# Shaping a nanobody against an addiction module antidote protein

The target was an addiction module antidote protein, the antitoxin of a bacterial toxin–antitoxin pair.

Target sequence: MTTKTTLFDAADYLDTPERQVAYITAALKSGDADFVRDALGLVARARGMADIAKKAGLNRESLYKALGETGNPEFGTVMRIVNALGLTLSARQAPSGPAPKRRRTA

Starting nanobody: QWQLVESGGGLVQAGGSLRLSCTASGFTFSSYKSGWYRQTAGNEREWVAFIRNRGATIYADSVKGRFTISRDNAKNTVYLQMNSLKPEDTAVYYCATHDFEQGGLSSWGQGTPVTVSS

Co-folded model of the target and the binder:
Amino acid sequence: MTTKTTLFDAADYLDTPERQVAYITAALKSGDADFVRDALGLVARARGMADIAKKAGLNRESLYKALGETGNPEFGTVMRIVNALGLTLSARQAPSGPAPKRRRTA
Amino acid sequence: QWQLVESGGGLVQAGGSLRLSCTASGFTFSSYKSGWYRQTAGNEREWVAFIRNRGATIYADSVKGRFTISRDNAKNTVYLQMNSLKPEDTAVYYCATHDFEQGGLSSWGQGTPVTVSS
């Protein structure tokens, strides 16, 4: 029976280094570690899981597990993956948020 | 059979709002990361927003603050609320799911066209 869903791989949209960095940056700005893990996984797929795993010192299955939906890789593992992707991290001060609203007393 | 059906598009004036829906059948959205993509008249494809199975969301810079992605697991449906629409938001909008571990499942079927007139 034929499925009606077209095969889709979101990694196909991350076909340039610039798009890959923009996506990881968006995930980092979200403040959500799970989105950062997902973004690293998608970019790793776009660049080739076997090659990225080798550069990170992981076998391919360990990389899939670390970056999978239920993965919780240690920070050392995350940094090895970031470095394997040819990226460095730097810190910037977040923009000032709006001042806390004053509460009016009734 | 697995299907994704997009709906909710249309013609709207700049500044207006639309809500897109994507309903899955044959599988459960809550097991997959899902999101919205769009293809403009120049055939450029760009991602718009994602929602994870645990509910966290991420947006492209061009839509942040104007668009909101959400999910209703009881209806197996993902939504894209589009506010403050601009002519540059004109595109065919597609929803997709992605399971990193299985190479992704998707819809690139008909999509739902959105036209924003000035």

The target's site combined a short strand, T6 to F8, with a helical surface bearing aromatic Y13, Y23 and F35 and nearby acidic D32, D34, D38 and E69. Numbering runs sequentially along each chain and follows no antibody scheme.

All structures and outcomes were computed, with no experimental backing. Each variant was made from and compared with the parent, the best design up to that point.

## 1. Positions 54, 100 and 106

This variant swapped R to N at position 54, F to W at position 100 and S to I at position 106. The binder's R54, in CDR2, had formed a salt bridge with target D34. In CDR3, F100 had rested on a target patch including G41, M49 and Y64, while S106 had shared a backbone hydrogen bond with target T6 and touched F8.

Predicted affinity fell relative to the parent. No reliable pose emerged, so contacts could not explain the loss.

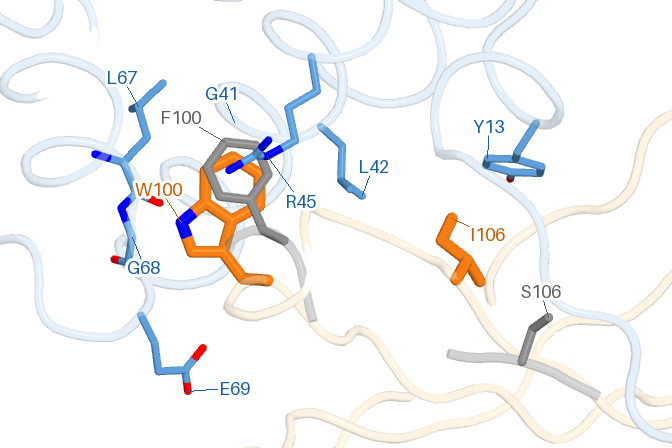
F to W at position 100 and S to I at position 106, with old side chains gray, new ones orange and target residues, including Y13, G41 and L67, blue. Here and below, any dashes link polar atoms that lie close in one sampled model; the text goes by what most predictions agree on, which may be fewer bonds.

## 2. Positions 105 and 106

In CDR3, L to R at position 105 accompanied S to I at position 106. L105 had only grazed target T5 and F8, while S106 had lain against the target's strand.

With these swaps, the binder was predicted to grip worse, again without a dependable pose. The isoleucine shared with variant 1 may have crowded the strand, but it was never tested alone.

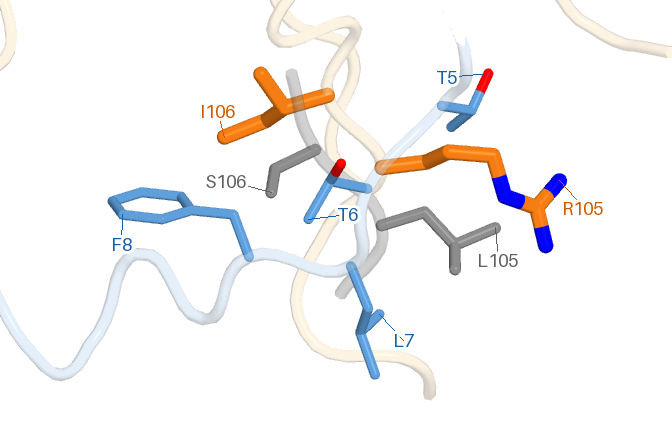
L to R at position 105 and S to I at position 106, beside target T5 to F8.

## 3. Position 54

Swapping only R to N at position 54 removed an arginine that had paired with target D34 but also sat near positively charged target R37.

The binder was expected to bind with about unchanged strength, and the parent stayed. N54 merely brushed target D32 and D34. Losing an attraction and a repulsion together may have balanced out.

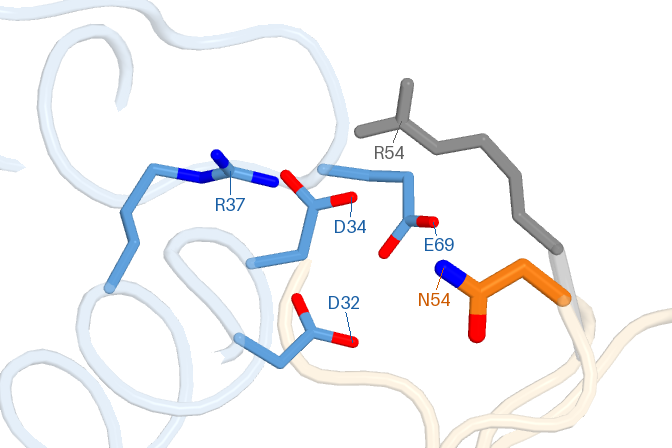
R to N at position 54, near target D32, D34 and R37.

## 4. Position 100

F to W at position 100 enlarged the ring that had contacted target G41, R45, M49, Y64, L67 and G68.

Computed affinity stayed about level, and the swap was not kept. W100 hydrogen-bonded to target D38 but left target R45 and M49, and the binder's F50 lost target F35. The trade appeared roughly even.

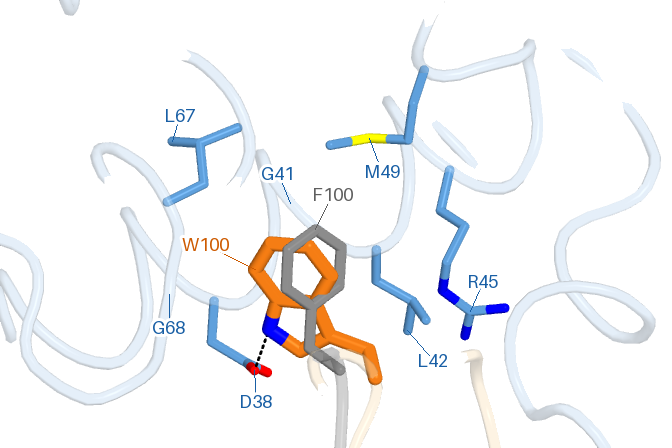
F to W at position 100, with target D38, G41, M49 and L67.

## 5. Positions 33 and 57

K to D at position 33, in CDR1, came with T to L at position 57, in CDR2. K33 had lightly touched target D38, and T57 had skimmed target S30 and F35.

The modelled grip worsened, and no trustworthy pose was found. An aspartate might have repelled target D38, although the leucine could also have contributed.

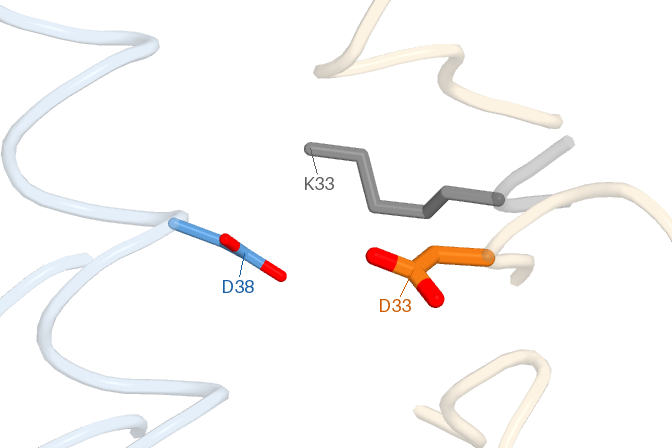
K to D at position 33, beside target D38.

## 6. Positions 54, 105 and 106

This variant combined R to N at position 54, L to R at position 105 and S to G at position 106. The old residues had, respectively, paired with target D34, grazed the target's strand and hydrogen-bonded to it.

Bearing these swaps, the binder was predicted to bind more strongly and became the parent. N54 hydrogen-bonded to target D32, while R105 and G106 met the strand only lightly. The binder's H98 gained target F8 and its Q102 gained target G41, though N53 and F100 lost contacts. Glycine's flexibility may have let CDR3 resettle, but no single swap could be credited.

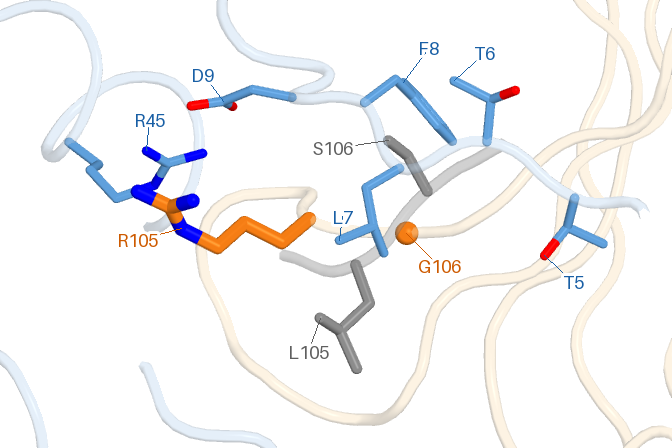
L to R at position 105 and S to G at position 106, along target T5 to D9.

## 7. Position 58

I to Y at position 58 replaced a CDR2 side chain nestled against target Y23, A26 and F35.

Predicted affinity fell sharply. Y58 kept target F35, touched S30 and hydrogen-bonded to D32, but left Y23 and A26. The pose shifted, and the binder's K33 and R52 lost target F35. The ring was probably too large for the space isoleucine had filled.

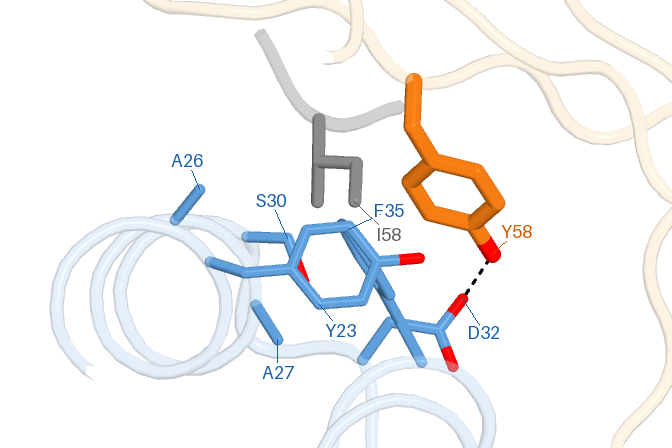
I to Y at position 58, among target Y23, A26, D32 and F35.

## 8. Position 106

G to S at position 106 restored the starting residue where glycine had only skimmed target T6 and F8.

This binder was predicted to grip worse. S106 lay against target F8 and shared a backbone hydrogen bond with it, but the binder's N54, H98 and Q102 lost the contacts gained in variant 6. In this parent, those losses apparently outweighed the local gain.

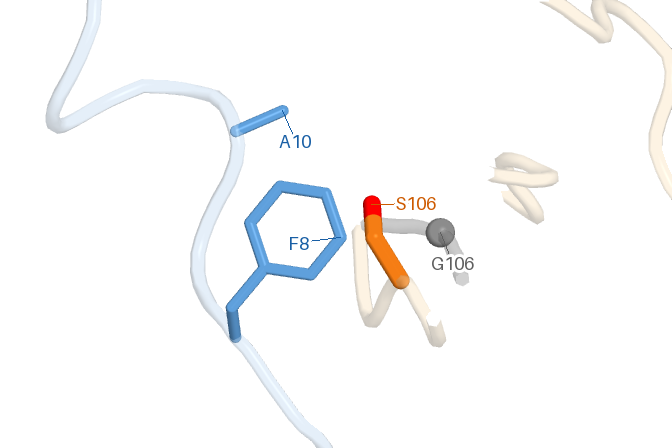
G to S at position 106, near target F8 and A10.

## 9. Positions 33 and 52

K to H at position 33 accompanied R to H at position 52, in CDR2. In the parent, K33 had hydrogen-bonded to target Y23 and formed a salt bridge with D38, while R52 had paired with target D34. Both had leaned on target F35.

The binder was expected to bind less strongly. In a shifted pose, H33 scarcely reached target D38, and H52 touched target D34 and F35 without a salt bridge. Shorter, mostly neutral histidines probably suited this acidic patch poorly.

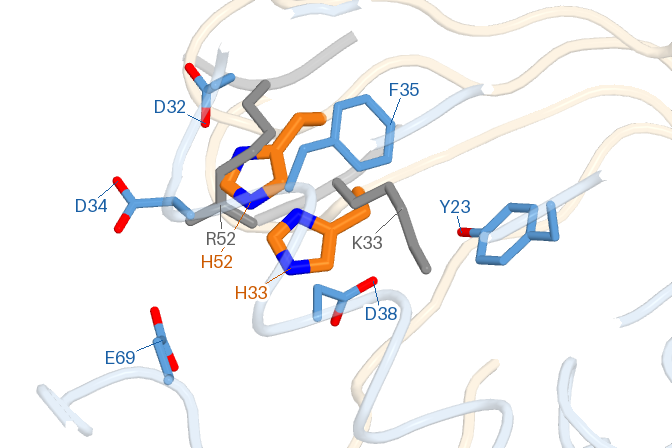
K to H at position 33 and R to H at position 52, facing target Y23, D34, F35 and D38.

## 10. Position 98

H to K at position 98 replaced a CDR3 ring that had rested on target F8.

Modelled affinity stayed roughly level, and the parent was retained. K98 gave up that contact and approached the like charge of target R45. These changes did not explain why the swap was tolerated.

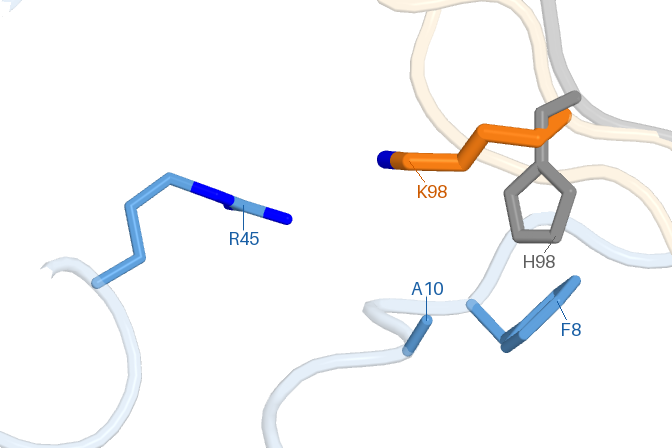
H to K at position 98, with target F8, A10 and R45.

## 11. Position 52

R to W at position 52 removed the arginine that had paired with target D34 and lain along F35.

The predicted grip weakened. W52 contacted target F35 and D38, but the pose moved, and the binder's K33 and F50 both lost target F35. A bulky neutral ring seemed a poor substitute for a flexible positive chain among acids.

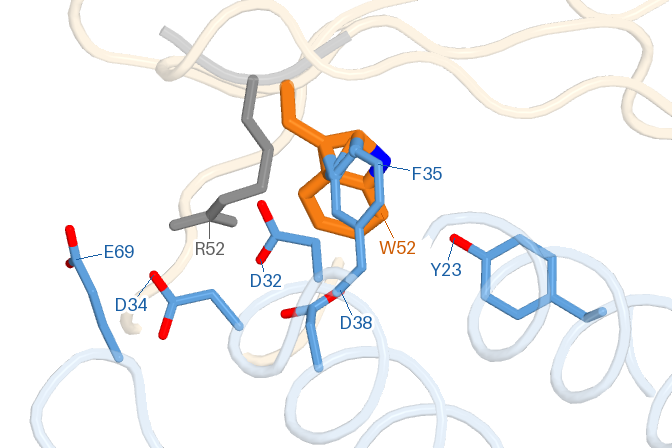
R to W at position 52, near target D34, F35 and D38.

## 12. Positions 51 and 58

In CDR2, I to T at position 51 joined I to W at position 58. I51 had just brushed target F35, whereas I58 had fitted against target Y23, A26 and F35.

The binder was predicted to bind far less strongly. T51 made no stable contact, and W58 left target Y23 and A26, hydrogen-bonding to D32 and touching F35 and D38. The binder's K33 also lost its bond to target Y23. The resemblance to variant 7 suggested excess bulk at position 58, though the threonine could have shared the blame.

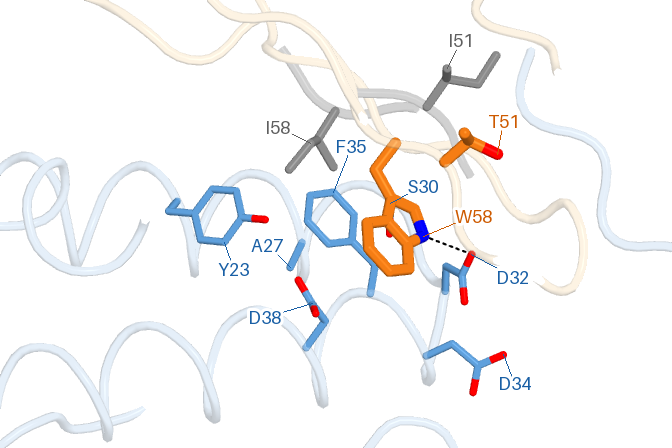
I to T at position 51 and I to W at position 58, with target Y23, D32, F35 and D38.

## 13. Position 54

N to W at position 54 replaced the asparagine that had hydrogen-bonded to target D32.

Computed affinity fell. W54 only grazed target D34, and the CDR3 contacts rearranged. Unlike arginine or asparagine, a large hydrophobic ring probably had little to offer this acidic edge.

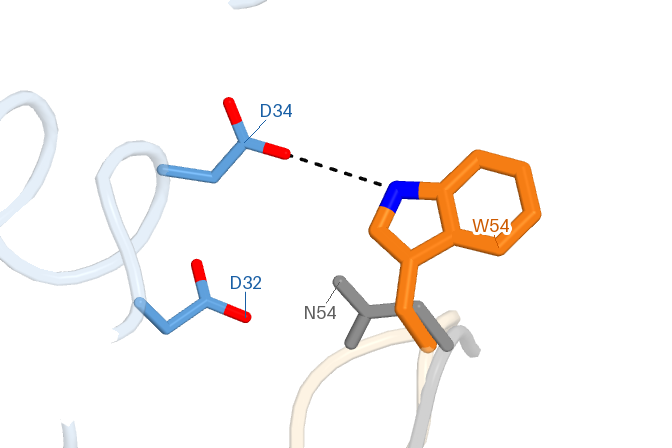
N to W at position 54, beside target D32 and D34.

## 14. Position 102

Q to P at position 102 changed a CDR3 residue that had touched target G41.

With proline, the binder was predicted to grip better and became the parent. P102 settled against target Y64, L67 and G68, although the binder's Y37 lost target Y13 and its R52 lost the salt bridge to target D34. Proline may have stiffened the loop while presenting a nonpolar ring to this largely hydrophobic patch.

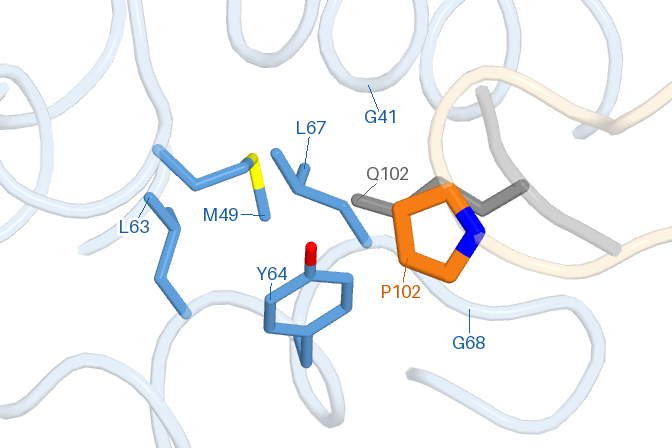
Q to P at position 102, with target G41, Y64, L67 and G68.

## 15. Positions 101 and 106

E to S at position 101 came with G to S at position 106. E101 had made no lasting target contact, while G106, in this parent, had shared a backbone hydrogen bond with target F8.

The binder was expected to bind more strongly, and both swaps were carried forward. S101 still lacked a steady partner, while S106 kept the backbone bond and added packing against target F8. The binder's L4 and R105 engaged target T5 and L7, respectively, though P102 lost target L67 and G68. Because serine at 106 had hurt in variant 8, either its effect depended on the surrounding loop or the swap at 101 outweighed it.

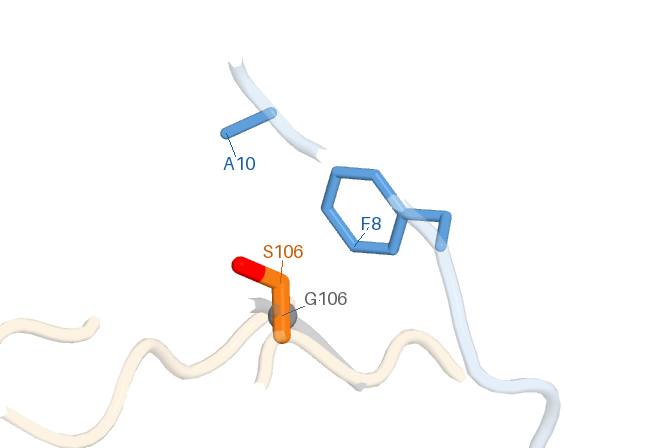
G to S at position 106, beside target F8 and A10.

## 16. Positions 33 and 56

K to T at position 33 accompanied A to K at position 56, in CDR2. K33 had engaged target Y23, F35 and D38, and A56 had sat against target D32 and F35.

Predicted affinity fell steeply. K56 kept alanine's partners, but T33 lost the hydrogen bond and salt bridge, barely reaching target F35 and D38. Losing lysine's reach and charge at 33 was a likely cause, although the swaps were not separated.

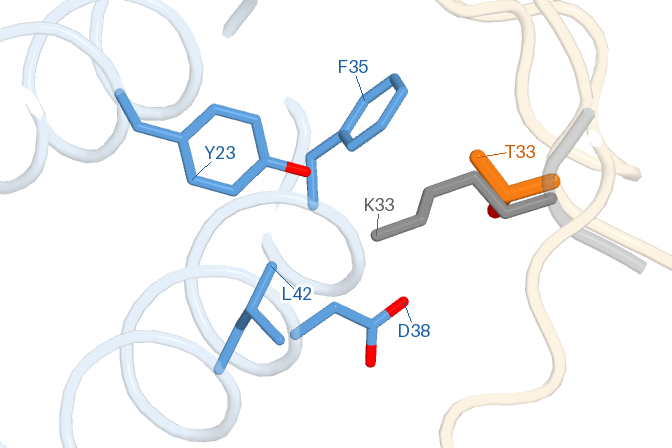
K to T at position 33, facing target Y23, F35 and D38.

## The best design and what the target favors

Variant 15 ranked highest, with a confidently modelled interface and far better predicted binding than the start. Its net swaps were R to N at position 54, E to S at position 101, Q to P at position 102 and L to R at position 105.

Final sequence: QWQLVESGGGLVQAGGSLRLSCTASGFTFSSYKSGWYRQTAGNEREWVAFIRNNGATIYADSVKGRFTISRDNAKNTVYLQMNSLKPEDTAVYYCATHDFSPGGRSSWGQGTPVTVSS

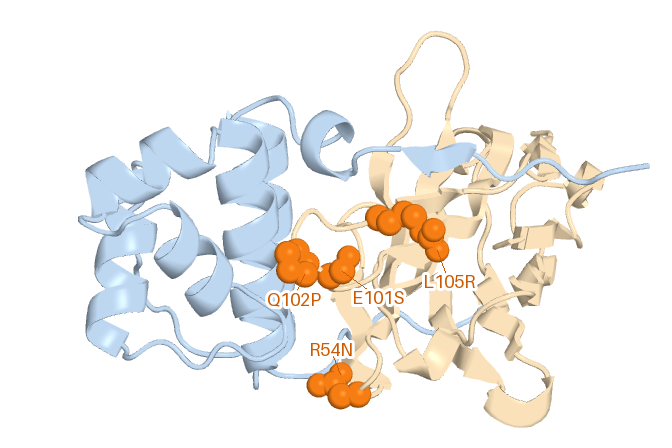
The final complex, with the target pale blue, the binder pale orange and side chains that differ from the start as orange spheres.

The predictions favored a binder that covered the target's aromatic residues and paired with its strand. The binder's W47, F50 and I58 together covered target Y23, A26 and F35, while its Y37, S106 and W108 met target F8. Binder positions 4, 106 and 108 supplied hydrogen bonds in and beside the strand.

At the acidic patch, the predictions favored long, positive side chains at binder positions 33 and 52 and a polar one at 54. They also favored compact, nonpolar isoleucine at 58 and proline at 102, and a small residue at 106, chosen with the rest of the loop. They argued against large aromatics at 52, 54 and especially 58, and against combinations that removed the lysine at 33 or placed isoleucine at 106.